# Design review: a nanobody against zebrafish WDR83

The target is WD repeat domain-containing protein 83 (wdr83) from Danio rerio.

Target sequence: MAFPQPRPQAPQLPQHLWRTVDCQQGAVRAVRFNADGNYLLTCGSDKSLKLWSVSRGTLLKTYSGHGYEVLDADGSYDNSQLCSCSSDKTVILWDVASGQVTRKLRGHAGKVNCVQFNEEATVMLSGSIDGTVRCWDTRSRRMEPIQILDESQDGISSLKVSEHELLTGSVDGRVRRYDLRMGQLQVDYIGSPITCVCFSRDGQCTLSSSLDSTVRLLDKSTGEMLGEYSGHVNKGYKLDCCLTDKDTHVLSCSEDGHVYYWDLVEGSLTLKLPVGKAVVQSLSFHPTEPRLLTSMEGRVQVWGAEPEDAAENES

Starting nanobody, numbered sequentially along the chain: QVQLVETGGGLVQPGGSLRLSCTASGFTFALYFMNWVRQAPGKGLEWLSGISAGGTYTYYADSVKGRFTISRDNAKNTLYLQMNSLQPDDTAVYFCARLPEMYQMFSGYFDYWGQGTQVTVSS

Predicted starting complex, target first:
Amino acid sequence: MAFPQPRPQAPQLPQHLWRTVDCQQGAVRAVRFNADGNYLLTCGSDKSLKLWSVSRGTLLKTYSGHGYEVLDADGSYDNSQLCSCSSDKTVILWDVASGQVTRKLRGHAGKVNCVQFNEEATVMLSGSIDGTVRCWDTRSRRMEPIQILDESQDGISSLKVSEHELLTGSVDGRVRRYDLRMGQLQVDYIGSPITCVCFSRDGQCTLSSSLDSTVRLLDKSTGEMLGEYSGHVNKGYKLDCCLTDKDTHVLSCSEDGHVYYWDLVEGSLTLKLPVGKAVVQSLSFHPTEPRLLTSMEGRVQVWGAEPEDAAENES
Amino acid sequence: QVQLVETGGGLVQPGGSLRLSCTASGFTFALYFMNWVRQAPGKGLEWLSGISAGGTYTYYADSVKGRFTISRDNAKNTLYLQMNSLQPDDTAVYFCARLPEMYQMFSGYFDYWGQGTQVTVSS
């Protein structure tokens, strides 16, 4: 007798725990889906980066080479390369299959908080407490950055790349958007230290979280604030925010052990997901499915939109 | 080696003002969030104020908001605390402290402390 499942006609939110992974990496500072959503990366305070199968919850490879905590990571579109950044002030480019360090890039004067490939994986971008964003050519043997962006008056906390645009968040309370082809810069003043930035899936909006415990949605072209979401706790941690796979809801981590969901348009709280009793440090939303990763201390959890009645018996 | 040295303490009357300084050496001062903390006689440590590495963001405990002003001069490797409208319950040893980790951007433990400077508010 098969259990009937609701047939979703509208997007459902990932609120049902599917899997818990004890990463054995100390605290997990960041959790990230890869580009296709089939793998996940965990950034450990024990200096390790790990790659896992999402569906099986099994460890695939450990990448060792950083001298201090790993703070962020990203996978290339073709799954051949990883990049990572650390409190050791370096960015590392890894070959996924061999586990070997392809390049270890130095130059930042302080810890590196964020890193991402561009879409083609021809460039890595890194942001540091030193207030700079550095662009590194992945194809070149050169160890110097191809560009340094130093407009920020305080540390860089978050960056995201979409098409030809770079979005950065700074402790100086500003969100900056660079047009990398045209060399233009747009600045949106939020007024509190930025902890995370991202683009909407349709590319028309930017989202930012800040230490005033507020997430804000802005129109990309005009800078007009379209939404403001609060009720969570973000007062002293670099916490992640994001949009759902269909741009229907805004999510934020919280220091109270929950992930908050707000309806994008109405701004109303839809769900307060209990993750645990500690700070929810990081989250990542699946690129195309209603699936969520959360990290809290040394534990990563995978959340889905359907109940787990049959999932606990699957391999 | 990391050193933090506070100066500017002393005896003041109620309603008075003092300016504390903290001179930093042995590390790149401009890359660290800095804080002021105090310890009154027989009491625990009380966090008072913090400032971001670039100096663009400051924040205060409710007990001192509006009376105390934190600032920094990164060219001189110096942290400041301007204290106005002092009252007897502000009597304490005042410390500057360095925040070592960035994953807890404005909270956490401090890895280096100064020796402290005594502030006494009495008539």

All structures and binding changes here are computed predictions, not measurements.

## 1. A53->T and T56->N

Both swaps fall in the binder's CDR2. A53 grazes target D154, while T56 hydrogen-bonds to D154 and rests against target Q153 and D172. Predicted binding after the pair is far weaker, so the starting design remains the parent sequence.

The mutant cannot be placed reliably on the target. Crowding or disturbed hydrogen bonding around D154 is plausible, but neither swap can be singled out.

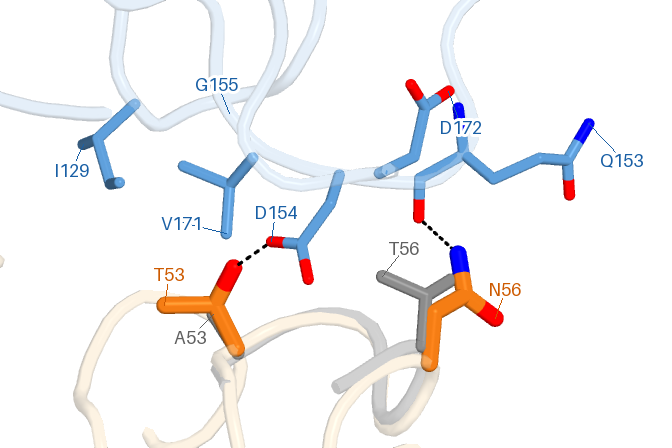
T56->N and A53->T near target Q153, D154 and D172, with old side chains gray, new ones orange and target residues blue. These views use one predicted model apiece and draw its polar contacts as dashes; the discussion ignores those that don't recur across predictions.

## 2. T56->Y, Q104->D and F106->W

This mutant replaces T56, the partner of target D154, along with two CDR3 residues: Q104, which lies against target Y237, and F106, which skims target G236. With these swaps introduced, predicted affinity falls sharply, and the parent sequence stays.

No dependable complex emerges. A bulky tyrosine might not reproduce threonine's hydrogen bond, though the CDR3 swaps could also be responsible.

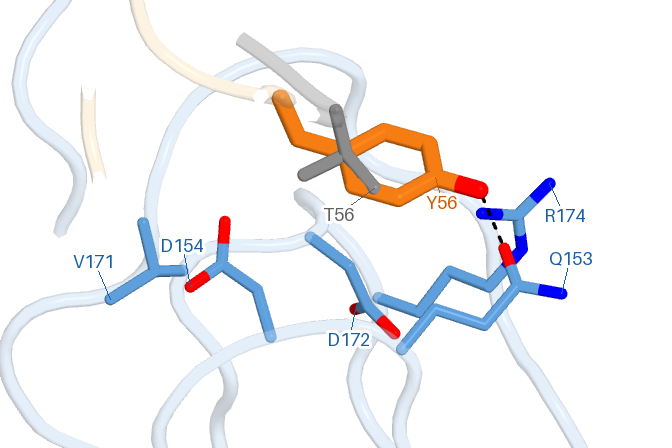
T56->Y near target Q153, D154, D172 and R174.

## 3. L31->M, G54->F and Y57->F

L31 in CDR1 touches target A109 and D130. In CDR2, the G54 backbone hydrogen-bonds to target D154, and Y57 leans on target P193. Per the model, the three swaps probably lower affinity a great deal, and the set is dropped.

The binding geometry is uncertain. Glycine allows tight turns that phenylalanine can strain, which makes position 54 one suspect among the three.

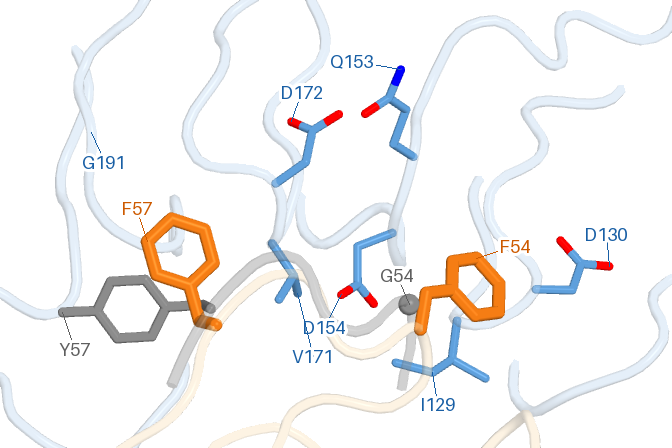
Y57->F and G54->F near target D154, V171, D172 and G191.

## 4. L31->M, M102->E and Q104->E

L31, beside target A109 and D130, now changes together with CDR3 residues M102 and Q104, which contact target I129 and Y237 respectively. Once these swaps are made, the binder is expected to grip more tightly, and this mutant becomes the parent sequence.

M31 adds target G110 and I129 to leucine's contacts. E104 forms a salt bridge with target K111 and lies along Y237 and K238, although E102 sits near the like-charged target E69. Elsewhere, binder A53 meets target I129, M105 meets L211, and E101 trades its proximity to E69 for a backbone hydrogen bond to K111. Broader packing and better charge pairing may both contribute.

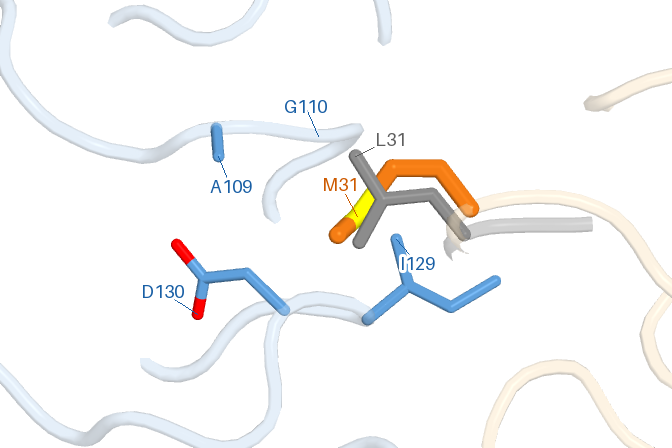
L31->M beside target A109, G110, I129 and D130.

## 5. E101->W

E101 in CDR3 makes a backbone hydrogen bond to target K111. The predicted effect of tryptophan here is strongly unfavorable, and the parent sequence keeps E101.

The model finds no reliable arrangement for this mutant. A large, neutral ring probably suits the space beside that lysine less well than an acid does.

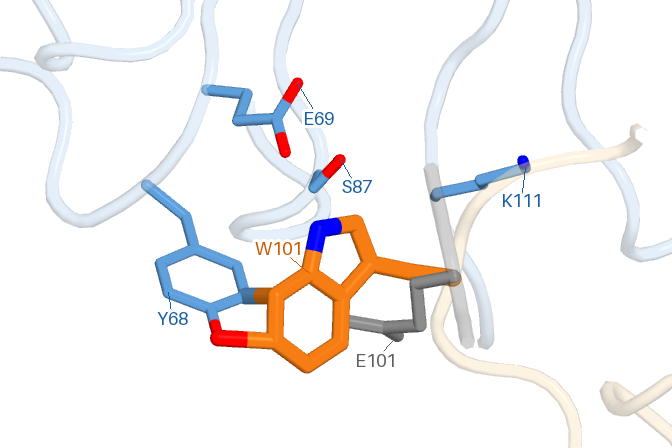
E101->W near target Y68, E69, S87 and K111.

## 6. Y57->F

This swap, now made alone, removes only the hydroxyl from the CDR2 tyrosine that rests on target P193. The computed consequence for complex formation is a large loss, so Y57 stays.

There is no trustworthy structure to inspect, and the proline contact does not explain why the hydroxyl matters. This swap may account for the loss in mutant 3, leaving the effect of G54->F unresolved.

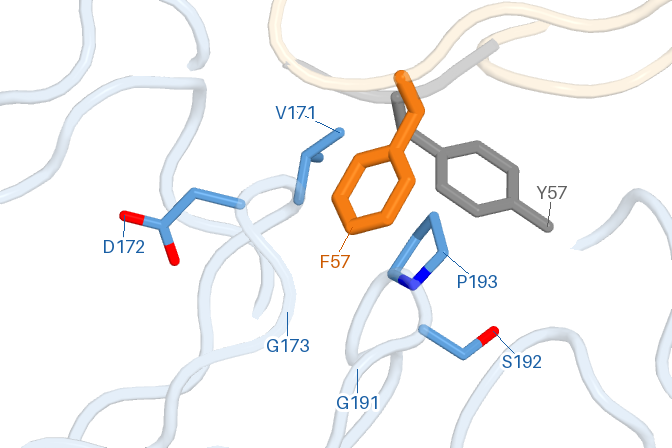
Y57->F near target D172, G191, S192 and P193.

## 7. F33->T

F33 in CDR1 sits against the hydrophobic target residues I129 and V171. Predicted binding after F33->T is about the same, and the parent sequence is unchanged.

T33 makes no lasting contact with the target, but binder E104 gains a main-chain hydrogen bond with target G236. That gain may offset the lost packing.

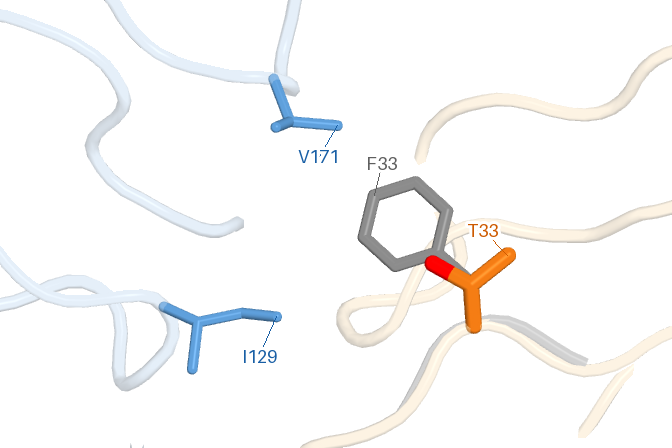
F33->T beside target I129 and V171.

## 8. E101->D

This swap shortens CDR3 residue E101, with its backbone hydrogen bond to target K111, by one carbon while keeping the charge. With aspartate introduced, modelled affinity rises, and D101 enters the parent sequence.

D101 forms salt bridges with target R29 and K111, despite lying near target E69. Binder E102 also pairs with K111, and Y103 touches and hydrogen-bonds to target N113. The shorter acid seems to position its charge better, consistent with the poor showing of bulky tryptophan.

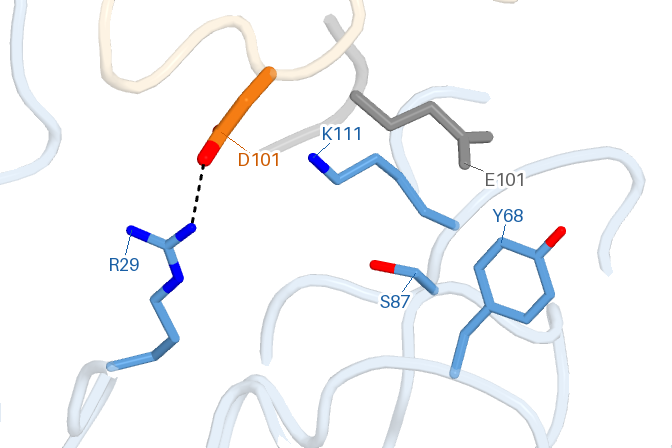
E101->D near target R29, Y68, S87 and K111.

## 9. F33->M

Flexible methionine replaces the CDR1 ring that contacts target I129 and V171. Per the model, F33->M probably lowers affinity, so it is not kept.

Like threonine, M33 finds no stable contact. This time the salt bridges from binder D101 to target R29 and from E102 to K111 also disappear, and E102 approaches target V171 and the acidic D154. Losing the ring may cost more when CDR3 shifts unfavorably too, although threonine was tested in a different parent sequence.

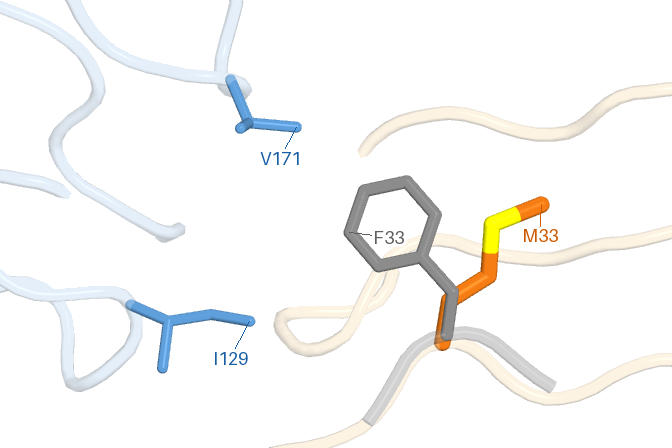
F33->M beside target I129 and V171.

## 10. Y103->Q

Y103 in CDR3 hydrogen-bonds to target N113 and nestles against both N113 and K238. Once Y103->Q is made, the binder is expected to hold the target more loosely than the parent sequence does, and the swap is set aside.

Q103 touches target R29 and L71 and hydrogen-bonds to Q281 and the K238 backbone. However, binder D101 loses its salt bridge to K111, and E104 loses one it has with R29 in the parent sequence. The new polar contacts apparently cannot make up for the ring and those charge pairs.

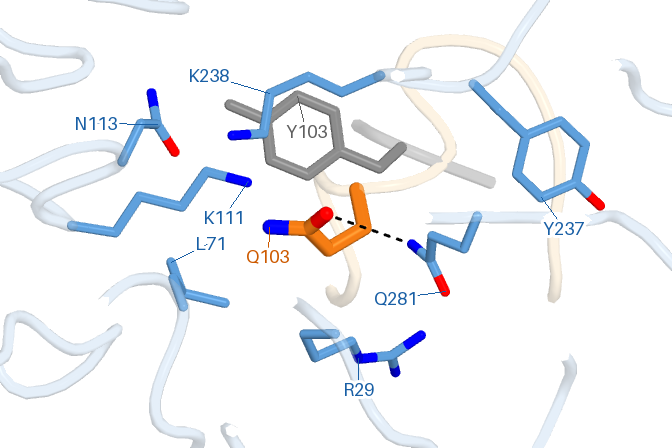
Y103->Q among target R29, L71, N113, K238 and Q281.

## 11. F33->W

The binder's F33, still against target I129 and V171, is exchanged for a larger aromatic residue. The prediction for this swap is favorable, and W33 joins the parent sequence.

W33 contacts only V171, so the contacts do not explain the gain. A broad, rigid ring may cover that spot or support neighboring binder loops better, whereas neither threonine nor methionine stays in touch with the target.

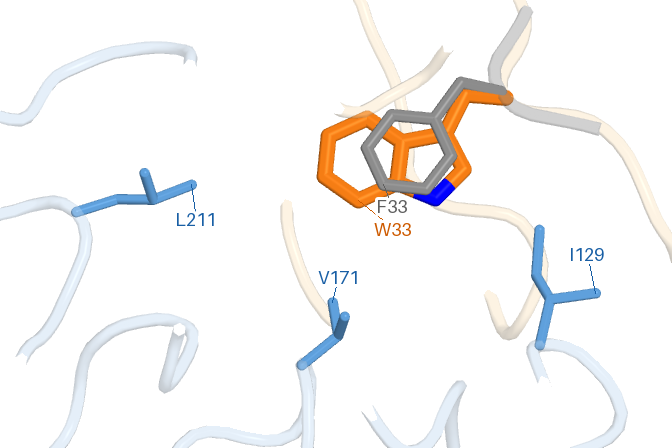
F33->W near target I129, V171 and L211.

## 12. Y103->D

In the current parent sequence, Y103 lies against target Y237 and K238. Replacing it with a short acid brings a large predicted loss in complex formation, and tyrosine is retained.

D103 has no persistent target contact. Binder E102 loses its salt bridge to target K111 and nears E69, while E104 lets go of target R29 and Y237. As with glutamine, removing the ring seems to unsettle CDR3, and a fourth consecutive acid may add repulsion within the loop.

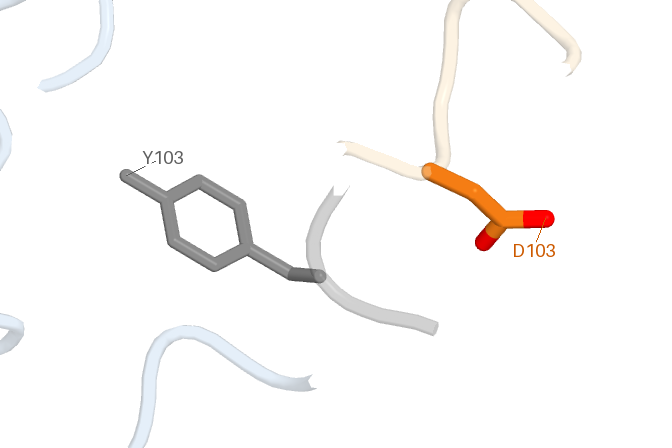
Y103->D, with the old binder laid onto the new pose and no target residue close enough to draw.

## 13. Y103->W

The same CDR3 tyrosine, next to target Y237 and K238, now becomes tryptophan. Predicted binding after Y103->W is stronger, and this mutant becomes the parent sequence.

W103 keeps the K238 contact and exchanges Y237 for target S157, V171 and L211. The larger ring probably fills a partly hydrophobic space, which would also explain why the smaller, polar glutamine and aspartate fare worse.

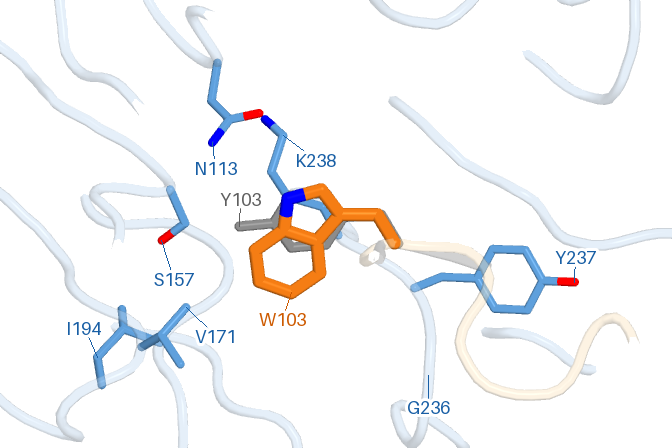
Y103->W among target S157, V171, Y237 and K238.

## 14. M105->W

M105 in CDR3 touches target L211 and G236 and shares a main-chain hydrogen bond with G236. With tryptophan introduced, computed affinity falls, so M105 stays.

W105 still touches G236 but lacks the hydrogen bond and the L211 contact. New packing by binder W103 on target T195 and Y237, and by F106 on target K235, apparently does not compensate. Methionine's flexibility may let its side chain and backbone engage at once.

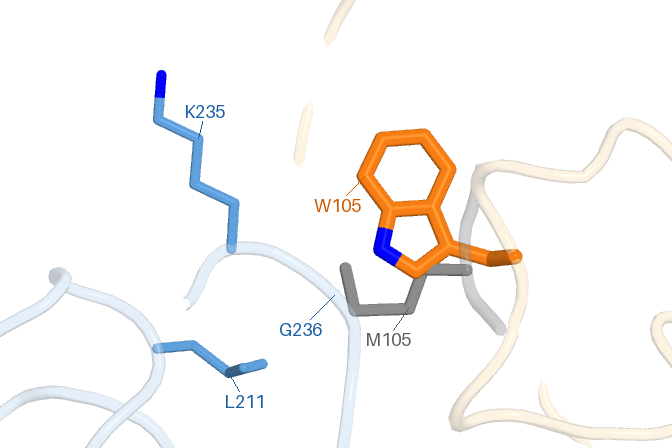
M105->W near target L211, K235 and G236.

## 15. F106->D

F106 in CDR3 rests on target G236. Per the model, F106->D probably lowers affinity, and the parent sequence stands.

D106 lies near the like-charged target E255. Binder E104 loses its salt bridge to target R29 and M105 leaves L211, although W103 gains contact with Y237. Charge repulsion and lost ring packing are both likely causes.

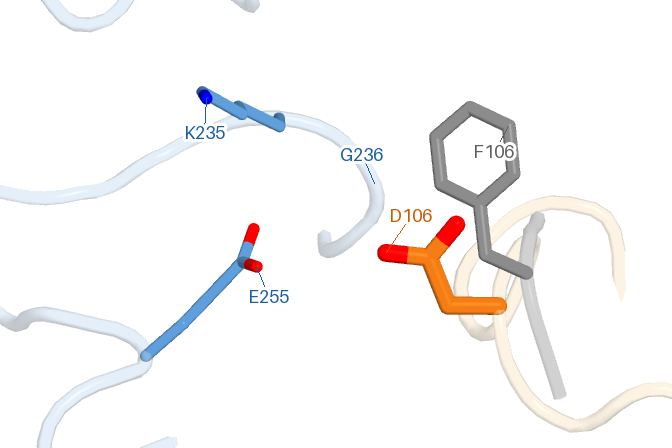
F106->D near target K235, G236 and E255.

## The resulting design and what the target favors

Mutant 13 is the best overall, with far stronger predicted binding than the start. It carries L31->M, F33->W, E101->D, M102->E, Y103->W and Q104->E, and its interface is modelled with confidence.

Final sequence: QVQLVETGGGLVQPGGSLRLSCTASGFTFAMYWMNWVRQAPGKGLEWLSGISAGGTYTYYADSVKGRFTISRDNAKNTLYLQMNSLQPDDTAVYFCARLPDEWEMFSGYFDYWGQGTQVTVSS

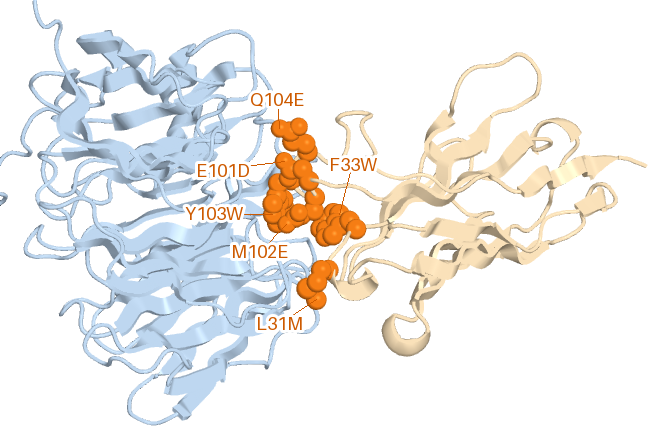
The whole final complex, with the target pale blue, the binder pale orange and side chains that differ from the start as orange spheres.

The predictions favor a CDR3 with acids around a large aromatic residue. Binder D101 and E102 pair with target K111, E104 pairs with target R29, and W103 lies against target S157, V171, L211 and K238. Flexible M105 and aromatic F106 cover target G236. In CDR1, they favor tryptophan at 33 against target V171, with M31 spanning target A109, G110, I129 and D130. Single swaps support W33, D101 and W103, while M31, E102 and E104 are supported only as a group.

CDR2 fares best unchanged among the mutants tried. Its small residues S52, G54, G55 and T56 hydrogen-bond to target D154, and Y57, on target P193, appears to need its hydroxyl.

The predictions disfavor tryptophan at binder positions 101 and 105, methionine at 33, smaller polar residues at 103, and an acid at 106 near target E255. Negative charge appears useful where it can reach target R29 or K111, and larger rings at binder positions 33 and 103.